The target is an EthD family reductase from the Rhizobium/Agrobacterium group, possibly one domain of it: MRLAPGKYFLAAGAIWLAMTGAAFAEVTLNVSYSGNSSSHFDRDYYVRMHLPLVQKSWGSYGFEACSAFFPSDDKVGVVAVAVCKFKDKQSLDNAFNSSATAAVLDDVKNFTDLMPNRTISTPF

The starting binder is a nanobody (VHH): QVQLQESGGGLVQAGGSLRLSCAASGNTSSLKLMGWYRQAPGKEREFVAAINIDGETVYADSVKGRFTISRDNAKNTVYLQMNSLKPEDTAVYYCASLLYNYWGQGTQVTVSS

The predicted pose of the binder on its target:
């Protein structure tokens, strides 16, 4: 009487300890402009000129993209928001400290007299 | 937390010079891009100058050639040398960390004719 062992191949599988490298948490730079319907903000210039300048200025510093949003309700007290993604916090800090940032700051006068307000956030 | 304290404001005759200082204290390792803004009575606060940790600068057109921003990283201090002052330069001058929105209390500069 012969025992036929079942054909369950227990791979002595390499226990892949997935060495997830230290996660470089993507971050966003959120730029907002406080104002109302009376405020000067040139949306066309912002999207067509300023955001491309931002891409040109920060593209080599782990910058990914900026998107602009214009609230449809002026009662919220904000006239424009840009959400700019970076590979990680170090990349954002390096971009902002770079000599290329001078051009970005100087360009603000070309679309608004409002001051930008900046926050940094981590996606959920 | 970072604290910024301006000093060096005052009354000066047109054509004169003034040097502002901004001393930073607290967790200053996050302070890389620093700058000056100003606000005249009845006007919006406006950009004047900025300097990064490596000493690279940008100036508003209205102050180019007259104002010089500098920094001493060992002292965590930023300076604004203001030459050839005009009555139009009269304002409260604010030091700021541009990325992190830290602001000083402001120092008054008054330029008389």
């Amino acid at each position: 009487m012969r025992l036929a062992p079942g054909k369950y191949f227990l791979a002595a599988g390499a226990i892949w300890l997935a060495m997830t490298g230290a996660a470089f948490a993507e971050v966003t730079l959120n730029v907002s402009y406080s104002g109302n319907s009376s405020s000067h903000f040139d949306r066309d210039y912002y999207v067509r000129m300023h955001l491309p300048l931002v891409q040109k200025s920060w593209g080599s510093y782990g910058f990914e993209a900026c998107s602009a949003f214009f609230p449809s309700d002026d009662k919220v007290g904000v006239v424009a928001v840009a959400v700019c993604k970076f590979k990680d916090k170090q990349s954002l800090d390096n971009a902002f400290n770079s000599s290329a940032t001078a051009a970005v700051l100087d360009d603000v006068k070309n679309f608004t007299d409002l001051m930008p307000n900046r926050t940094i956030s981590t996606p959920f | 937390q970072v604290q910024l304290q301006e000093s060096g404001g005052g009354l000066v005759q047109a054509g004169g010079s003034l040097r502002l200082s901004c001393a930073a204290s607290g967790n200053t390792s996050s302070l890389k891009l620093m700058g000056w803004y100003r606000q005249a009575p009845g006007k919006e606060r406006e950009f004047v100058a900025a300097i990064n940790i490596d000493g690279e600068t940008v100036y508003a057109d209205s102050v180019k050639g007259r104002f010089t921003i500098s920094r001493d990283n060992a002292k965590n201090t930023v300076y604004l040398q203001m030459n050839s002052l005009k009555p139009e330069d009269t304002a409260v001058y604010y030091c700021a960390s541009l990325l992190y929105n830290y602001w000083g209390q402001g120092t008054q500069v008054t330029v008389s004719s």

The site combines a helical face of the target, from D93 to K109, with the loop and strand running from M115 to I120. The nanobody's CDR1 and CDR2 sit against target F96, N97, S99 and A102. Its CDR3 lies between helix and strand, and its framework residues Y37, R45 and W103 meet target M115. Numbering is sequential along each chain, not an antibody scheme. All the structures and binding effects described here come from computation, not experiment.

## Design 1: positions 53, 99 and 100

With I53→W, L99→I and Y100→L in the binder, predicted binding is much weaker, and the nanobody has no reliable placement. Originally, L99 rests against target L92, F96 and I120, and Y100 hydrogen-bonds to target K89 and D93. Leucine cannot make those side-chain bonds, though any of the three changes could be responsible.

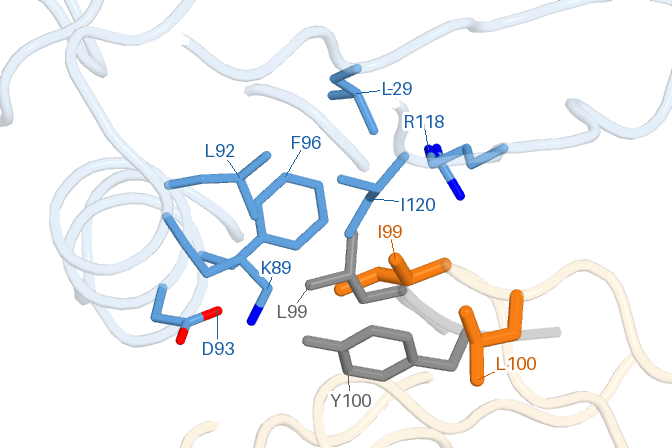
Binder L99→I and Y100→L near target K89, D93, F96 and I120, with old side chains gray, new ones orange and target residues blue. Here and below, any dashes link polar atoms that lie close in one sampled model; the text goes by what most predictions agree on, which may be fewer bonds.

## Design 2: positions 52, 54 and 101

N52→Y, D54→G and N101→W make the modelled interaction far weaker, leaving the binding geometry uncertain. The two binder asparagines had hydrogen-bonded to the target backbone, N52 at N97 and N101 at R118. Large rings may not fit where a small amide reaches the main chain.

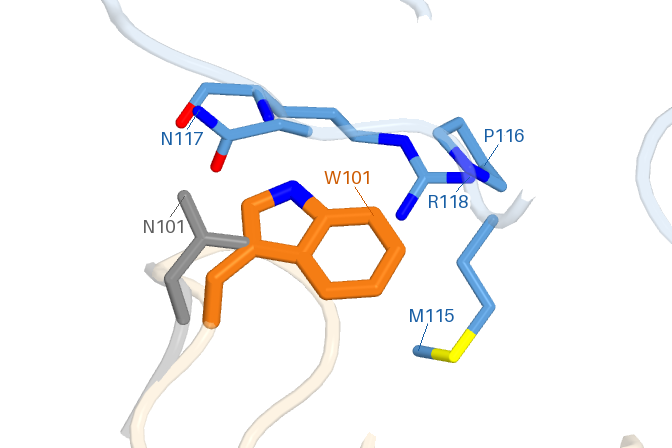
Binder N101→W, laid onto the earlier design's pose, beside target M115 to R118.

## Design 3: positions 33, 98 and 100

After L33→F, L98→Y and Y100→M, the modelled interface deteriorates. Binder F33 adds target N97 and T101 to its F96 contact. However, Y98 loses leucine's packing on target F96 and L105 and the backbone bond to R118, and M100 only grazes the target. The CDR3 losses probably outweigh the gain.

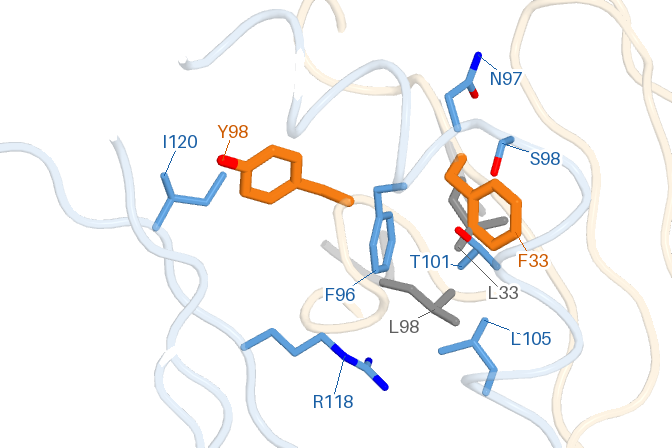
Binder L33→F and L98→Y among target F96, T101, L105 and R118.

## Design 4: positions 32 and 58

The predicted effect of K32→Q with V58→I is negative. Binder residue 32 shifts from target N97 to D93, while I58 touches target A102 just as valine did. That exchange of contacts does not clearly explain the decline.

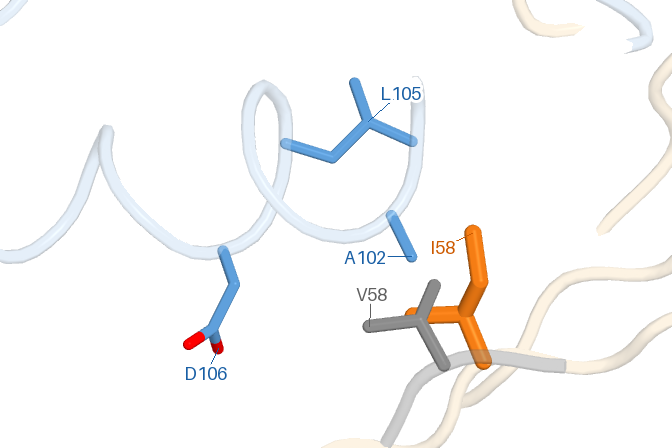
Binder V58→I beside target A102, L105 and D106.

## Design 5: position 56

E56→R alone makes predicted binding much weaker, and no dependable pose emerges. The binder's glutamate had rested on target S99. Arginine is longer and oppositely charged, and either property could be at fault; no salt bridge is lost that would explain it.

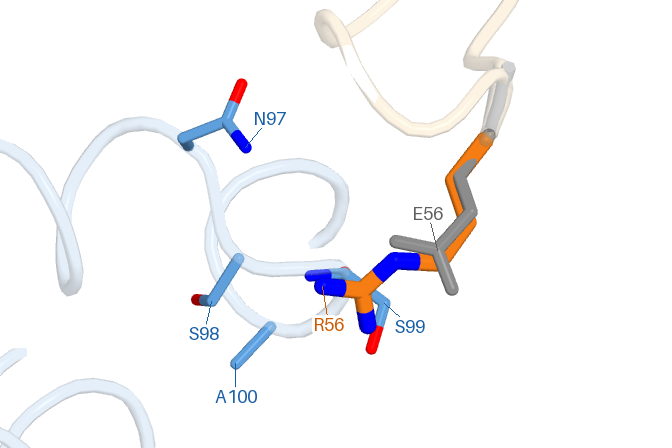
Binder E56→R, laid onto the earlier design's pose, near target N97 to A100.

## Design 6: positions 58 and 99

With V58→S and L99→K, the modelled interface deteriorates sharply and the nanobody's position becomes unclear. Serine offers less nonpolar surface to target A102. Lysine would bring a charge among target L92, F96 and I120, where shedding its water is probably costly.

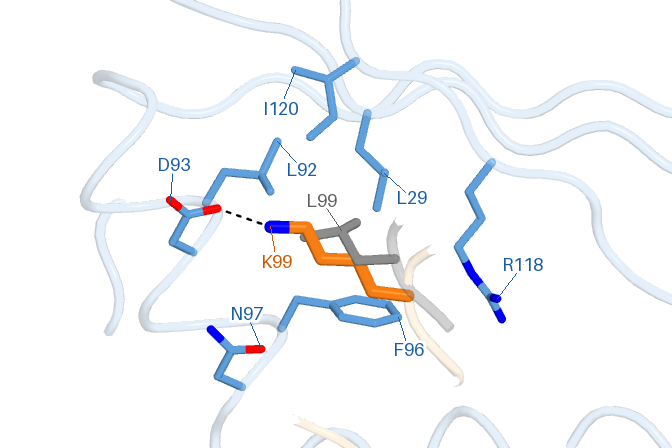
Binder L99→K among target L92, F96, R118 and I120.

## Design 7: positions 33, 58 and 99

L33→M, V58→P and L99→N have a strongly negative predicted effect, again without a trustworthy pose. Binder L33 and L99 both lay against target F96. Asparagine is a polar substitute in that greasy spot, and proline could distort the binder's strand at 58.

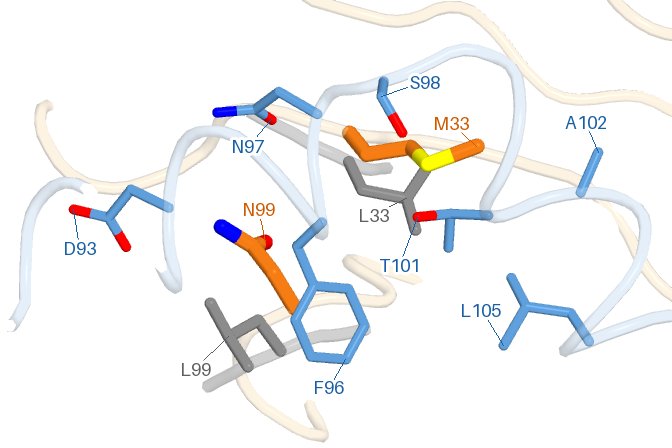
Binder L99→N and L33→M around target F96, N97 and L105.

## Design 8: positions 53 and 56

The modelled interaction gets weaker with I53→H and E56→Q. Binder H53 keeps the backbone hydrogen bond to target N97 but no longer packs against it, and Q56 still touches target S99. The lost packing or the lost negative charge may be the cause.

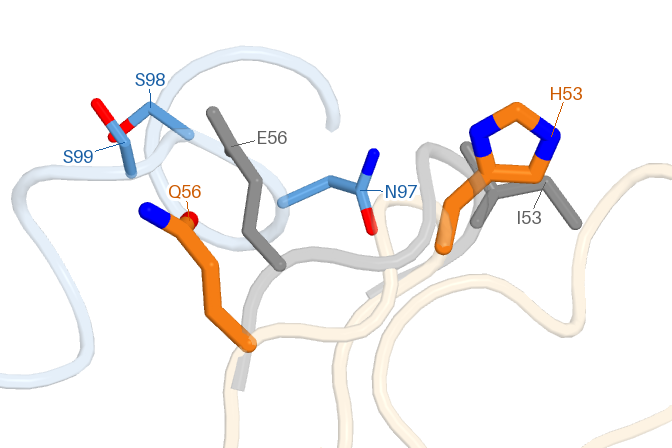
Binder E56→Q and I53→H beside target N97, S98 and S99.

## Design 9: positions 30, 56 and 101

For S30→G, E56→S and N101→S, predicted binding is far weaker, and the complex cannot be placed with confidence. Binder S30 had no stable contact. The two new serines may be too short to reach target S99 and the R118 backbone, as E56 and N101 did.

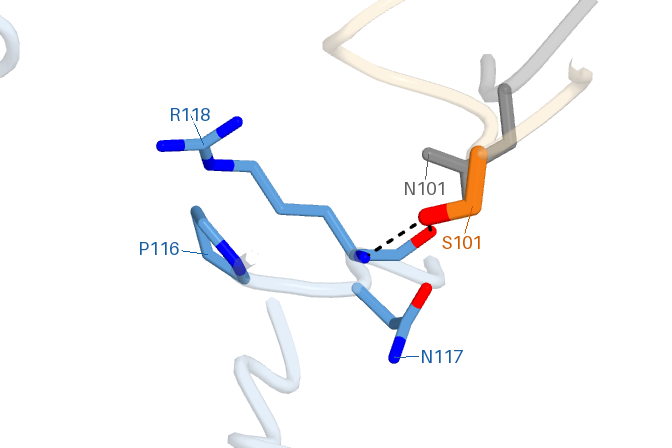
Binder N101→S beside target P116, N117 and R118.

## Design 10: position 33

L33→W alone makes the modelled interaction stronger, and this becomes the best design so far. Leucine touched only target F96. Tryptophan spreads over F96, N97, T101, A102 and L105, and hydrogen-bonds to the backbone of F96 and S98. Binder E56 also gains target A102.

The indole seems to fill space that leucine left empty, while its NH can serve backbone carbonyls. Phenylalanine in design 3 covered part of this surface but has no such donor.

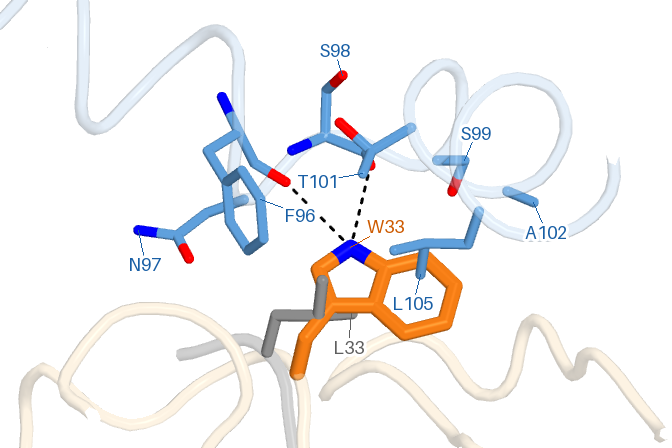
Binder L33→W against target F96, S98, T101, A102 and L105.

## Design 11: positions 54, 98 and 99

On the W33 background, D54→N, L98→F and L99→H make predicted binding much weaker, with no credible pose. Binder D54 hardly met the target, whereas the two leucines covered target L92, F96, L105 and I120. Rigid rings in their place are the likelier problem.

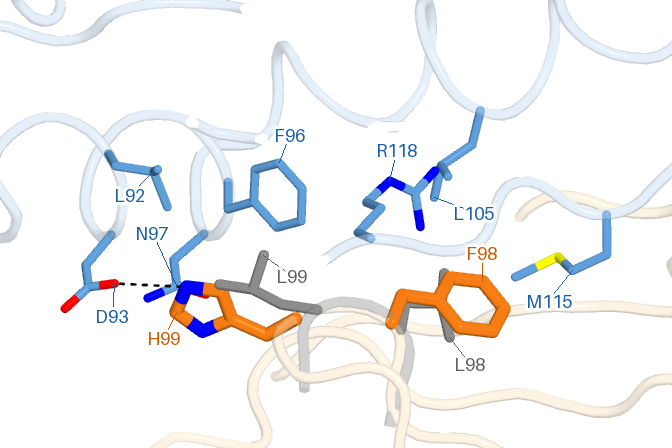
Binder L99→H and L98→F near target L92, F96, L105 and R118.

## Design 12: positions 53, 56 and 57

With I53→T, E56→D and T57→A, the modelled interface improves, and all three are carried forward. Binder I53 had no steady contact once W33 was present. T53 packs on target N97 and hydrogen-bonds to it through both backbone and side chain, as suits a hydroxyl facing an amide. D56 keeps target S99 but drops A102, and residue 57 stays out of contact.

CDR3 also engages the strand more closely: binder Y100 forms a main-chain bond with target R118, L99 packs on R118, and N101 on N117. W33 gives up its N97 and S98 contacts. Threonine is a plausible contributor, but its effect is not isolated.

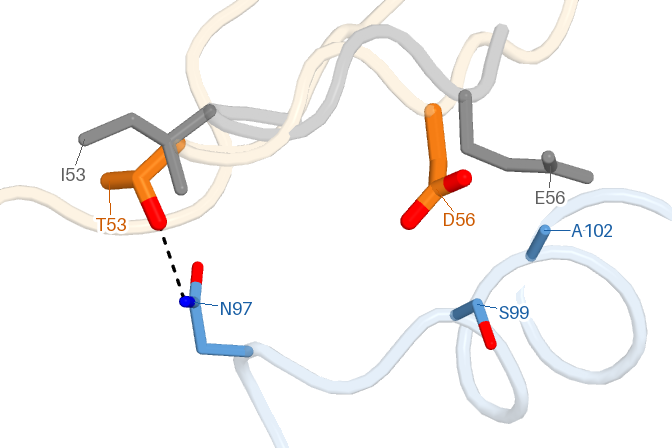
Binder E56→D and I53→T beside target N97, S99 and A102.

## Design 13: positions 54, 100 and 101

D54→Q, Y100→W and N101→G weaken the modelled interaction. Binder W100 still touches target I120 but loses the main-chain bond to R118, G101 comes away from the target, and Q54 remains peripheral. The bonds from binder N52 and T53 to target N97 also vanish, suggesting that both ends of the interface loosen.

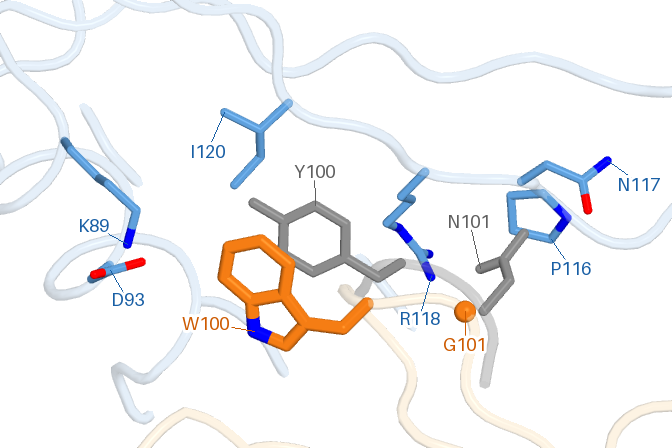
Binder Y100→W and N101→G near target N117, R118 and I120.

## Design 14: positions 56 and 99

The predicted effect of D56→E with L99→F is strongly negative. Binder E56 still meets target S99, while F99 trades target I120 for T101. Although Y100 gains target D93 and F96, W33 loses its packing on F96, and N52 and T53 each lose a bond to N97. Earlier designs accommodated glutamate, so I suspect the ring displaces its neighbours.

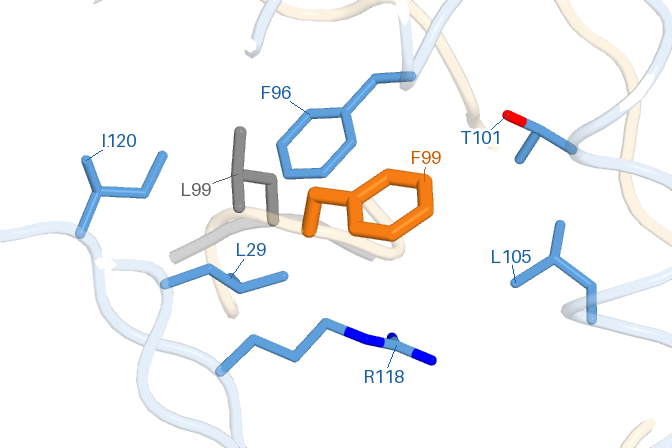
Binder L99→F among target F96, T101, R118 and I120.

## Design 15: positions 33 and 101

W33→L with N101→H gives weaker predicted binding. Binder residue 33 shrinks back to touching only target F96, as design 10 would suggest. H101 preserves the bond to the R118 backbone, but Y100 loses its own, and L98 leaves target L105. Binder D61 also comes close to target D106, a potentially repulsive pairing.

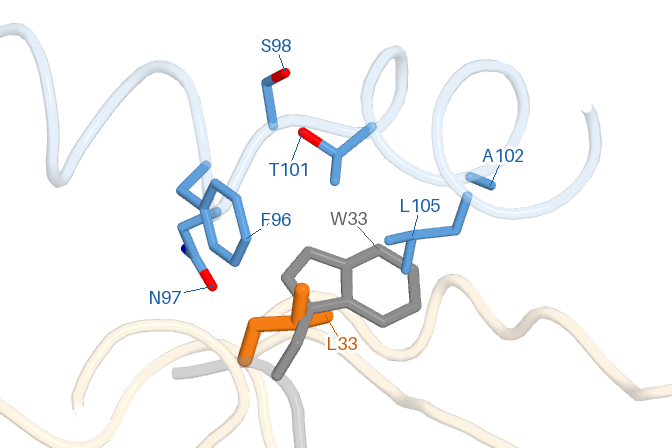
Binder W33→L beside target F96, T101, A102 and L105.

## Design 16: positions 52, 53 and 56

The modelled interface deteriorates severely with N52→Y, T53→Q and D56→F, and no convincing pose remains. Three compact polar binder residues had met target N97 and S99. Enlarging them all probably crowds this edge and disrupts its hydrogen bonds.

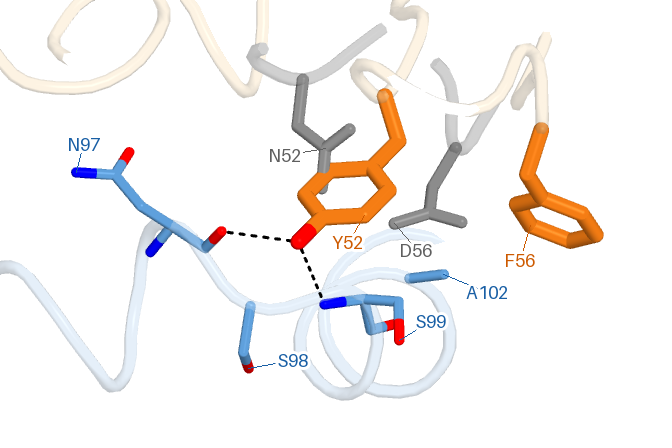
Binder N52→Y and D56→F near target N97, S99 and A102.

## Design 17: positions 32 and 54

K32→I and D54→N give stronger predicted binding, and both are kept. Binder I32 retains lysine's contacts with target F96 and N97 and adds D93, while N54, like aspartate, only brushes N97. A branched hydrocarbon may suit the F96 ring better than lysine does, though removing the charge at 54 could also matter.

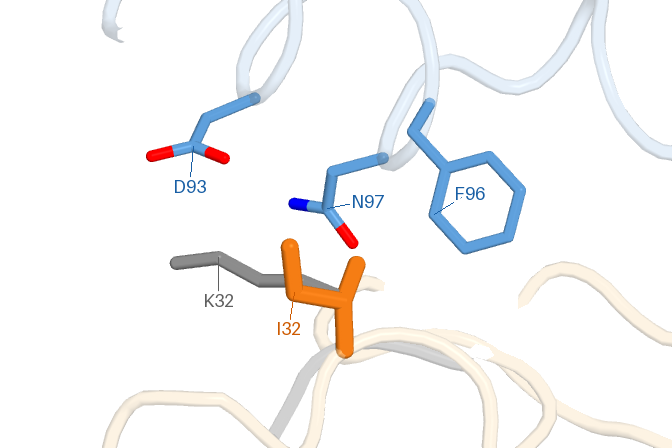
Binder K32→I against target D93, F96 and N97.

## Design 18: positions 32, 99 and 101

With I32→L, L99→F and N101→K, the modelled interaction gets weaker. Binder L32 keeps the same partners, and F99 adds target L29, L92 and F96. But K101 loses asparagine's bonds to the target backbone at P116 and R118 and puts a positive charge near R118, while Y100 leaves I120. The extra packing apparently cannot compensate.

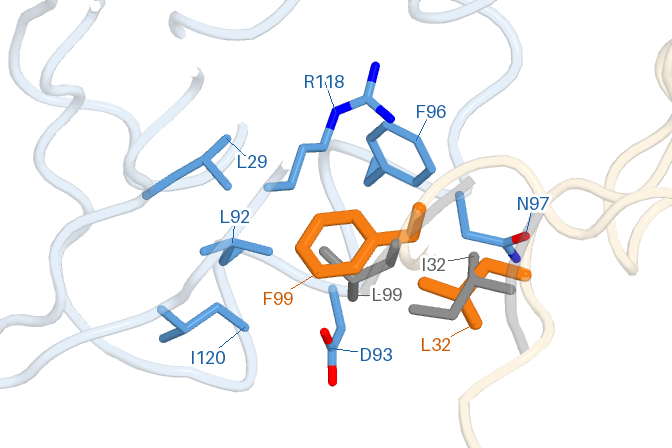
Binder L99→F and I32→L among target L29, L92, F96 and I120.

## What the target asks of a binder

The best design overall is design 17, with far stronger predicted binding than the start and a confidently modelled interface. It carries K32→I, L33→W, I53→T, D54→N, E56→D and T57→A.

Its sequence is: QVQLQESGGGLVQAGGSLRLSCAASGNTSSLIWMGWYRQAPGKEREFVAAINTNGDAVYADSVKGRFTISRDNAKNTVYLQMNSLKPEDTAVYYCASLLYNYWGQGTQVTVSS

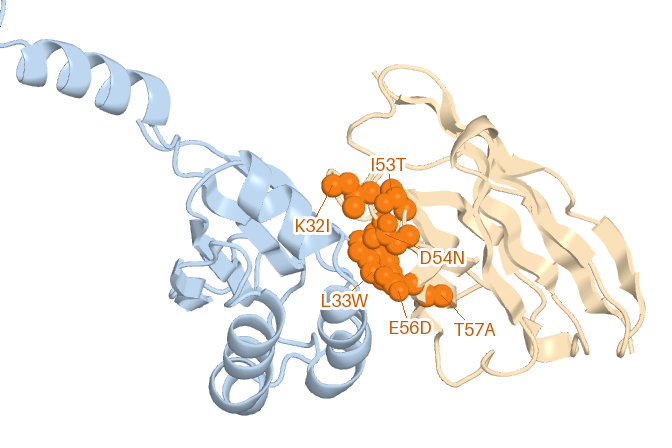
The final complex, with the target pale blue, the binder pale orange and side chains that differ from the start as orange spheres.

On the target's helical face, the predictions favor tryptophan at binder position 33, covering F96, T101, A102 and L105 while bonding to the backbone. This is the only gain traced to a single change. Beside it they favor isoleucine at 32, with compact polar residues facing target N97 and S99: asparagine at 52, threonine at 53 and aspartate at 56.

Along the target's strand, they favor the original CDR3. Binder L98 and L99 supply aliphatic packing on target L105, R118 and I120, while L98, Y100 and N101 make hydrogen bonds involving the main chain around R118. Framework Y37, R45 and W103 continue to cover target M115.

The predictions disfavor arginine at 56 and, less certainly because those changes came in groups, rings at 52 or 98 and any tested replacement of L99, Y100 or N101. Added packing appears to help only when the hydrogen bonds at target N97 and R118 survive.